Designing a minibinder against ribonuclease VapC

A lone histidine stands among the leucines and charged side chains of a largely helical site on ribonuclease VapC, from an unclassified member of the Anaerolineae. Here an 85-residue minibinder is mutated against that site.

Target sequence: MIEQFVLDAWALLALLQAEEPAASRVRELLLEGERDQVKLLLSIINLGEVYYRVGKRSDRADATDALEKIRHLKLTIVPASDEMVMAAADLKLEYAISYADAFAVALADRTGAILVSGDPELGQLHGRIEIERLRRDE

Starting binder: KKKKKKKKKKKLKKFAKRIGKELGVDEEELEILLDDDADKKEKRRAFRKIMKSLSDDNKRLFILLLFFNPLDLKEAFEKLKLKKQ

Predicted starting complex, target first:
Amino acid sequence: MIEQFVLDAWALLALLQAEEPAASRVRELLLEGERDQVKLLLSIINLGEVYYRVGKRSDRADATDALEKIRHLKLTIVPASDEMVMAAADLKLEYAISYADAFAVALADRTGAILVSGDPELGQLHGRIEIERLRRDE
Amino acid sequence: KKKKKKKKKKKLKKFAKRIGKELGVDEEELEILLDDDADKKEKRRAFRKIMKSLSDDNKRLFILLLFFNPLDLKEAFEKLKLKKQ
């Protein structure tokens, strides 16, 4: 059995911006994925979230470049199927989290993967899924 | 402060030469991309030019290396198994 991790937009933005120690942990996971020691998952919704957050903080050209970088990483990008949409919507009934976060949580819940994030909003999910909390020194 | 910047720039140039040799990447473009003081537009142009020149497998290796701290690059090379036997 290979261990599985879900990355969300928070984790990928920390990587792109080299925010430590979070970025170092994400790099470790990427290296383990390259060696097939772990499997890394990303919801397509959270990829879209990275795009618009980079675009808003910088510009569309940087957002496009960020997407190109991420799409070349060894990640399984999971589509927003009907089933994923409804699972995320169902989580919105129980938890005060963003819809984008609900897709990351639903993906982790569905796969049994560990959600890797530093987003404080996800503290609500303690006990529902396993979360590896990332930190930054800022 | 000047001394740390000069030492970092020298290490970046050495690294750019090594990666350029290993991946067949233009050393000057890589130096621009890795230089914290380089203009943002120049870094963007350098990135896109390098990506255009790489095979798909080498694009992945290059992008993964870009996420590593330049000071830890020897360890990154070994972890990615870029070094030949």

All structures and binding outcomes are computational estimates, and none has been measured.

The histidine is the target's His72, touched by the binder's Met51, Lys59, Arg60 and Ile63. Binder helix 3 faces the target's acidic Asp59, Asp62 and Asp65, while helix 4 reaches its Leu15, Leu16 and Leu73. Each round mutates the reference, meaning the best design so far, and is compared with it. The starting binder is the first reference.

Round 1 introduces R44N/F47K, and predicted affinity decreases. In binder helix 3, Arg44 forms salt bridges with the target's Asp59 and Asp62, while Phe47 lies against its Asp65 and Lys69. Asparagine is short and neutral, and lysine offers no flat ring, so either could matter. The variant cannot be placed reliably on the target.

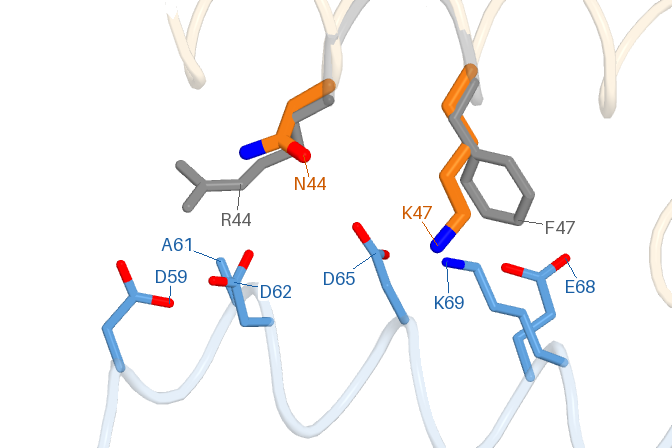
F47K and R44N laid onto the earlier pose near target Asp59, Asp62, Asp65 and Lys69, with old side chains gray, new ones orange and target residues blue. Here and below, any dashes link polar atoms that lie close in one sampled model; the text follows the consensus of the predictions, so the two can differ.

In round 2, R60Y/K79M ranks worse. Arg60, in binder helix 4, pairs with the target's Glu34 and rests against His72, whereas Lys79 in helix 5 only grazes the target. No dependable complex emerges, and the charge that tyrosine removes is the likelier cause.

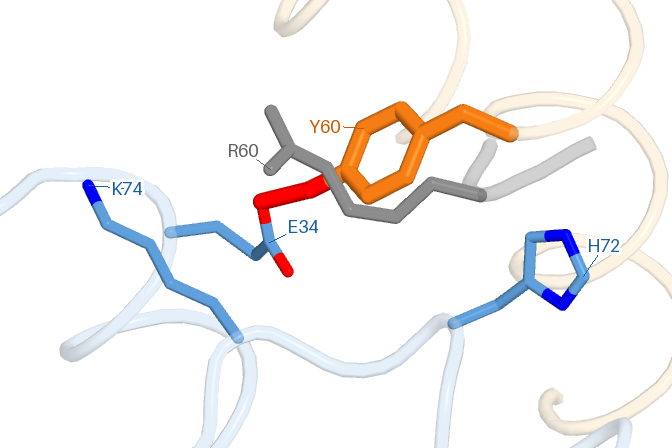
R60Y beside target Glu34, His72 and Lys74.

Round 3 tests K40R/R48L, which is predicted to diminish binding. In helix 3, the new Arg40 bridges the target's Asp59 and Asp62 but gives up lysine's hydrogen bond to Ser58. Leu48 loses arginine's salt bridge to target Asp65, and the binder's Arg44 switches from Asp59 to Asp65. Rearranging the remaining charges apparently does not compensate.

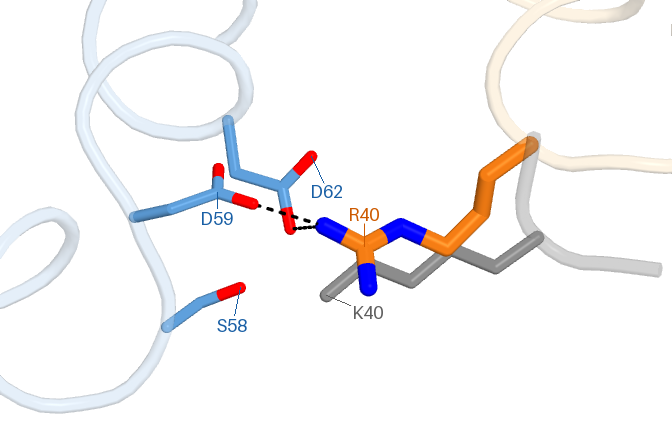
K40R with target Ser58, Asp59 and Asp62.

F47E/F67E, in round 4, underperforms in silico. The binder's Phe67, in helix 4, nestles among the target's Leu15, Leu16 and Leu73, where a carboxylate would be costly to bury. Glu47 would also bring negative charge close to target Asp65. Both ideas are inferences, since the variant has no trustworthy placement.

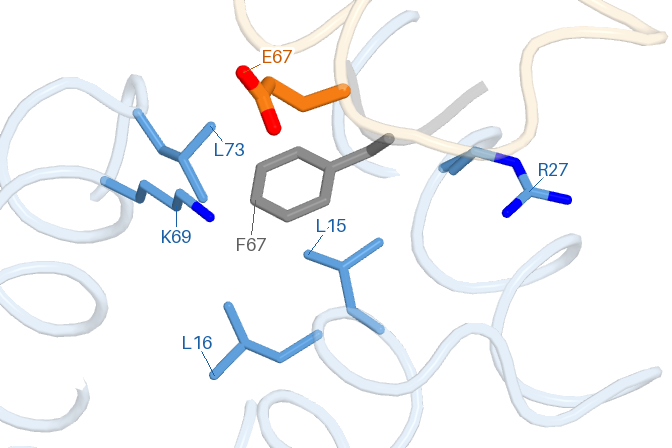
F67E laid onto the earlier pose among target Leu15, Leu16, Arg27, Lys69 and Leu73.

Round 5 combines M51N/F67E and is predicted to bind worse. Met51, in binder helix 3, lies along the target's Glu68 and His72, and asparagine offers less reach and less nonpolar surface. The binding mode is again unresolved, consistent with glutamate being unsuited to the target's leucine patch.

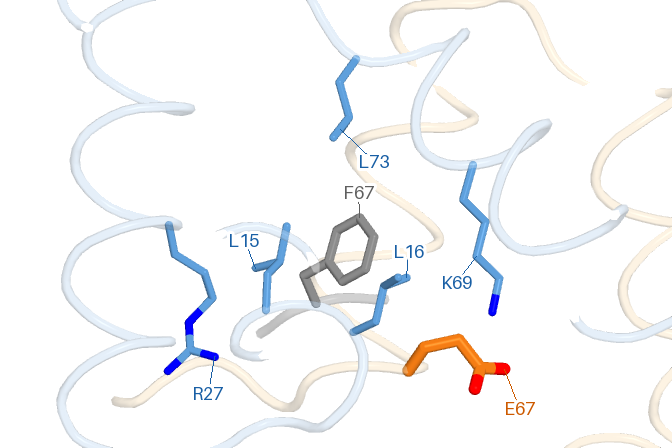
F67E on the earlier pose, near target Leu15, Leu16 and Leu73.

With R60W/F67L in round 6, predicted affinity decreases. Tryptophan cannot reproduce the salt bridge from binder Arg60 to target Glu34, and leucine, though hydrophobic, is smaller than the ring it replaces at position 67. Without a credible complex, their effects cannot be separated.

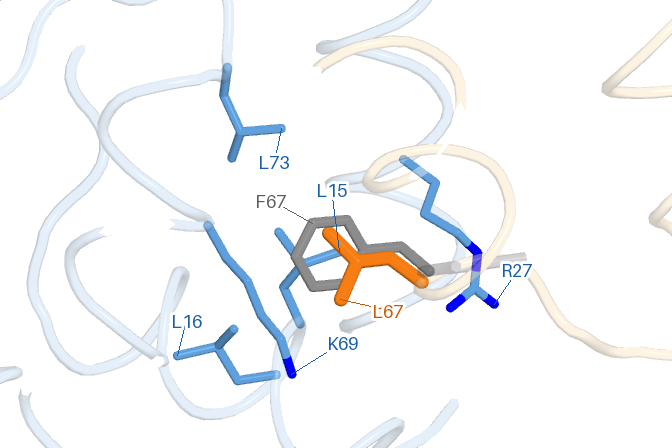
F67L near target Leu15, Leu16 and Leu73.

Round 7 brings F47Y/F68L, which is predicted to bind better. The binder's Tyr47 keeps the ring against target Asp65 and Lys69 and adds a hydrogen bond to Glu68. Leu68, in the loop after binder helix 4, touches the target's Arg27 and Leu31 as phenylalanine did, although binder Leu64 loses touch with target Leu30. The added hydroxyl is a plausible source of the gain, but neither mutation is tested alone. Both enter the reference.

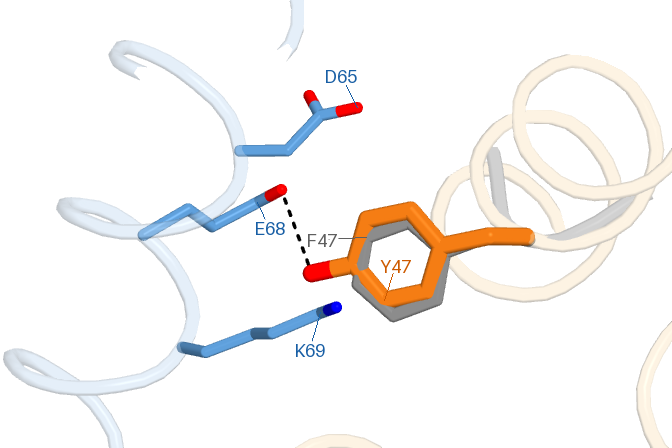
F47Y with target Asp65, Glu68 and Lys69.

In round 8, R44A/R60A ranks far worse. Alanine removes the charges that tie binder helix 3 to the target's Asp59 and Asp62, and helix 4 to its Glu34. No convincing arrangement is found, which suggests that at least one of these arginines helps position the binder.

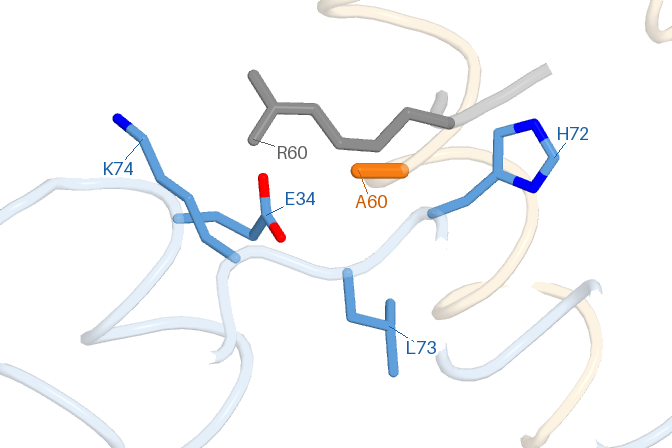
R60A near target Glu34, His72, Leu73 and Lys74.

Round 9 tries R44N/K59M, and predicted affinity decreases sharply. The binder again loses Arg44's salt bridges, along with the charge of Lys59, which lies against target His72 from helix 4. The complex is too uncertain to interpret, but stripping positive charge from a binder facing so many carboxylates is a reasonable explanation.

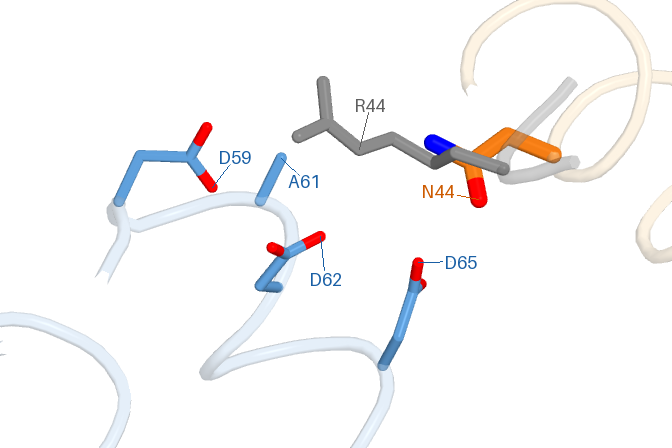
R44N facing target Asp59, Ala61, Asp62 and Asp65.

F67A/L68M, in round 10, is predicted to bind much worse. The binder's Ala67 keeps the backbone hydrogen bond to target Arg27 and still touches Leu15, but no longer reaches Leu16, Lys69 or Leu73. Met68 loses contact with target Leu31, and binder Tyr47 loses its bond to Glu68. New contacts elsewhere seem unable to make up for the poorly covered leucines.

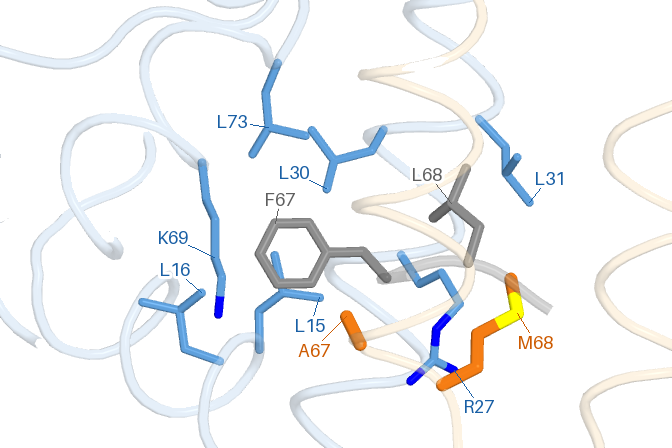
F67A and L68M with target Leu15, Leu16, Arg27, Leu31 and Leu73.

Round 11 makes Y47W/K59H, which underperforms by a wide margin in silico. Tryptophan is bulkier than the binder's Tyr47 and lacks the hydroxyl suited to bonding with target Glu68. Histidine at binder position 59 is shorter than lysine and mostly neutral. With no reliable model of the complex, either could be responsible.

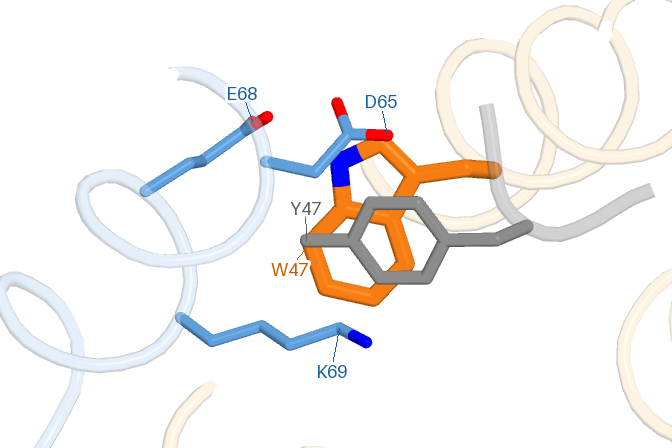
Y47W near target Asp65, Glu68 and Lys69.

In round 12, R44Q/M51E is predicted to diminish binding greatly. Glutamine can donate hydrogen bonds but cannot supply Arg44's charge to the target's Asp59 and Asp62. Glutamate replaces a binder methionine that rests on target Glu68, inviting repulsion. The variant's position on the target remains undetermined.

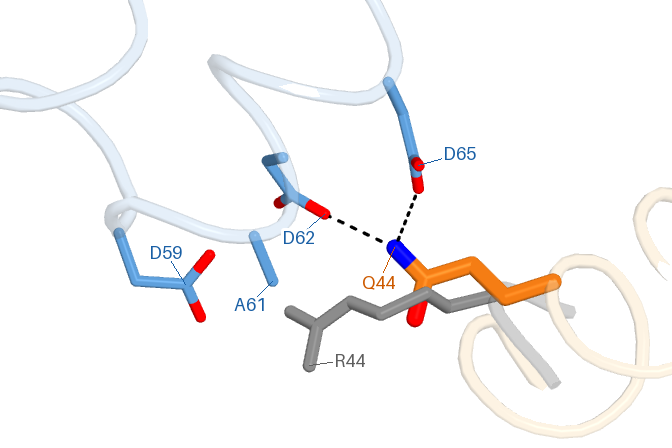
R44Q near target Asp59, Ala61, Asp62 and Asp65.

Round 13 introduces K79I/K84P, and predicted affinity increases substantially. Lys79 has no lasting contact with the target, whereas isoleucine sets binder helix 5 against target Leu31. Position 84, in the binder's tail, stays clear of the target with either residue. The binder's Asn69 also gains a hydrogen bond to target Glu20, and its Leu82 meets Glu34. Better nonpolar packing may explain the gain, although proline could help by stiffening the tail. Both mutations are carried into the reference.

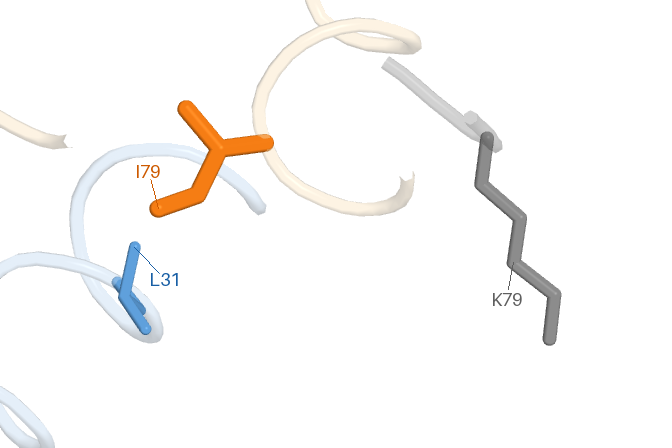
K79I beside target Leu31, with the old binder laid onto the new pose.

R60G/L64F, in round 14, ranks far worse. The binder's Gly60 loses the salt bridge to target Glu34 and only brushes His72. One turn along helix 4, Phe64 trades leucine's contact with Glu34 for the target's Leu30 and Leu31, and the bond from binder Asn69 to target Glu20 disappears. The lost charge, and perhaps glycine's tendency to loosen helices, appear to outweigh the new nonpolar contacts.

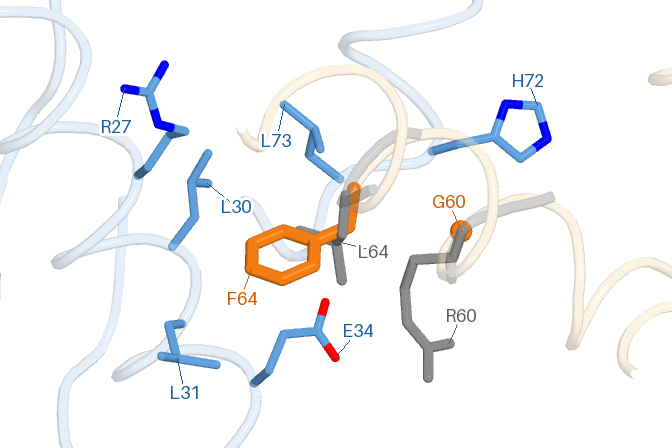
L64F and R60G with target Leu30, Leu31, Glu34 and His72.

Round 15 tests Y47G/L64H, which is predicted to bind worse. The binder's His64 reaches target Leu30 and Leu31 and forms a hydrogen bond with Glu34. Gly47, however, surrenders tyrosine's contacts with the target's Asp65, Glu68 and Lys69. That loss could mask any benefit from histidine.

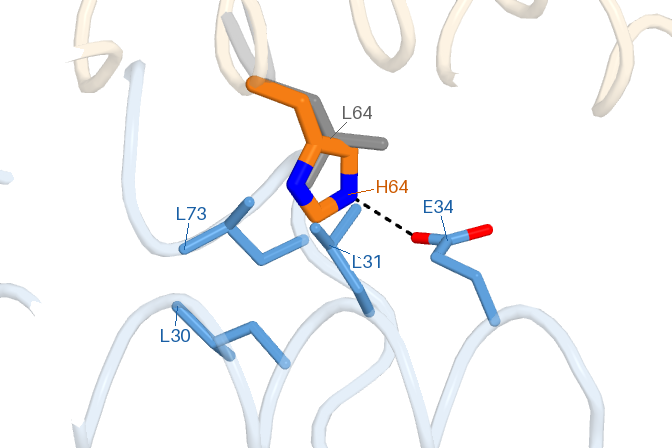
L64H among target Leu30, Leu31, Glu34 and Leu73.

With I63T/N69P in round 16, predicted affinity decreases markedly. Thr63, in binder helix 4, keeps isoleucine's contacts with target Lys69 and His72 and adds Leu73, but brings a polar group toward that leucine. In the following loop, Pro69 loses asparagine's side-chain hydrogen bond to target Glu20 and its backbone bond to Arg27. Helix 3 contacts also shift. Proline's lack of a hydrogen bond donor probably contributes.

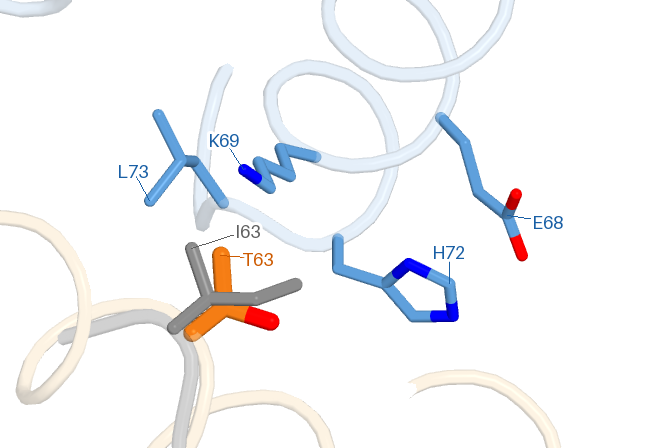
I63T with target Glu68, Lys69, His72 and Leu73.

Round 17 pairs D56E/I63T and ranks much worse. The binder's position 56, in helix 4, only skims target His72 with either acid. Thr63 again touches the target's Lys69, His72 and Leu73, while binder Asn69 loses its bond to Glu20. These modest changes hardly explain so large a decline, though threonine's smaller nonpolar surface may be a factor.

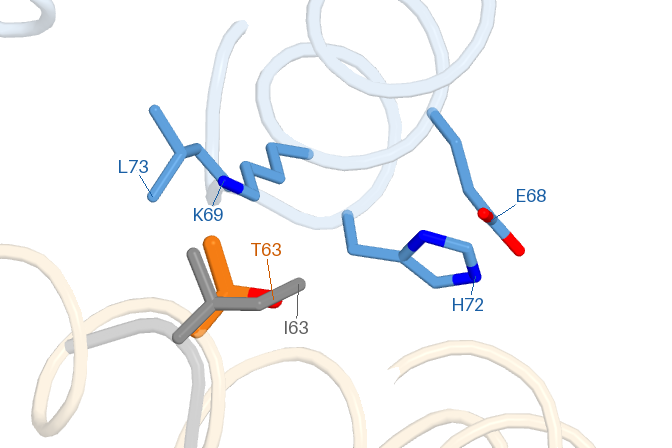
I63T near target Lys69, His72 and Leu73.

In round 18, K8I/L73I underperforms in silico. These binder positions, in helices 1 and 5, have no persistent target contact before or after. Binder Phe67 gains contact with target Lys69, and binder Asn69 again loses its bond to Glu20. Direct contacts do not explain the result, so an effect on the binder's own fold is possible.

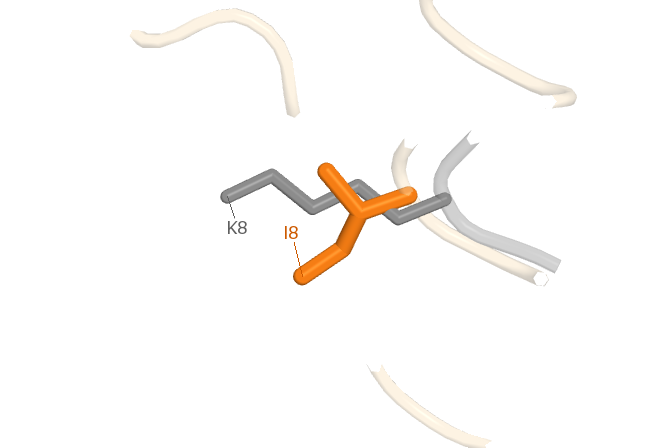
K8I, with no target residue close enough to be drawn.

Round 19 combines I63T/F67L and is predicted to diminish binding. The binder's Thr63 stays against target Lys69 and His72. Leu67 keeps the target's Leu15 and Leu73 and the backbone bond to Arg27, and gains Lys69, but no longer reaches Leu16. Binder Asn69 once more parts from target Glu20. Smaller side chains presumably fill this surface less well.

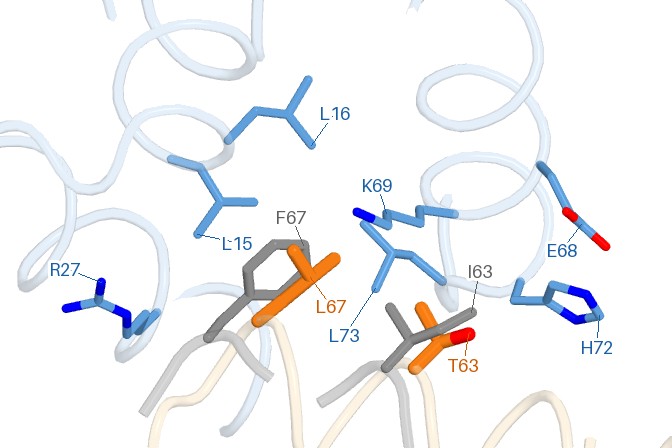
F67L and I63T with target Leu15, Leu16, Arg27, Lys69, His72 and Leu73.

The best design is the reference from round 13, carrying F47Y/F68L/K79I/K84P. It is predicted to bind far better than the starting binder, and its interface is modelled with confidence.

Final binder: KKKKKKKKKKKLKKFAKRIGKELGVDEEELEILLDDDADKKEKRRAYRKIMKSLSDDNKRLFILLLFLNPLDLKEAFEILKLKPQ

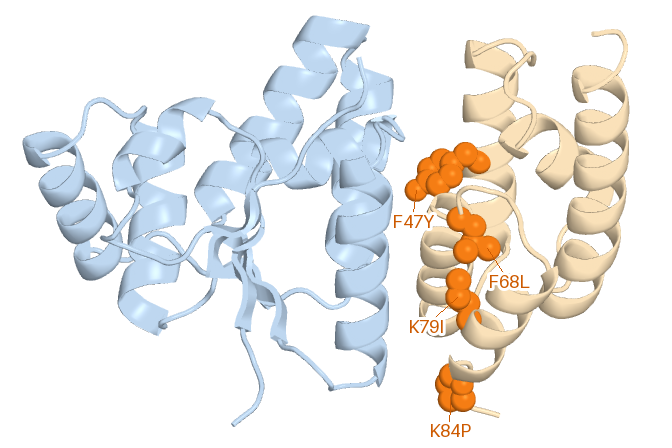
The whole final complex, with the target pale blue, the binder pale orange and side chains that differ from the start as orange spheres.

Since mutations always come in pairs, the preference at any one position remains an inference. Against the target's Asp59, Asp62 and Asp65, the predictions favor long, positive side chains, supplied by the binder's Lys40, Arg44 and Arg48. They likewise favor Arg60 to pair with target Glu34, and tyrosine at binder position 47 to cover target Asp65 and Lys69 while bonding to Glu68.

For the target's leucines, the predictions favor a phenylalanine ring at binder position 67, spanning Leu15, Leu16 and Leu73, and isoleucine at 79 against Leu31. They also support keeping binder Ile63 beside target His72, Met51 against target Glu68, and Asn69 to bond with the target's Glu20 and Arg27. The changes they disfavor are neutralizing the binder's interface arginines, adding acids opposite the target's carboxylates or leucines, shrinking Ile63 or Phe67, and putting proline at binder position 69.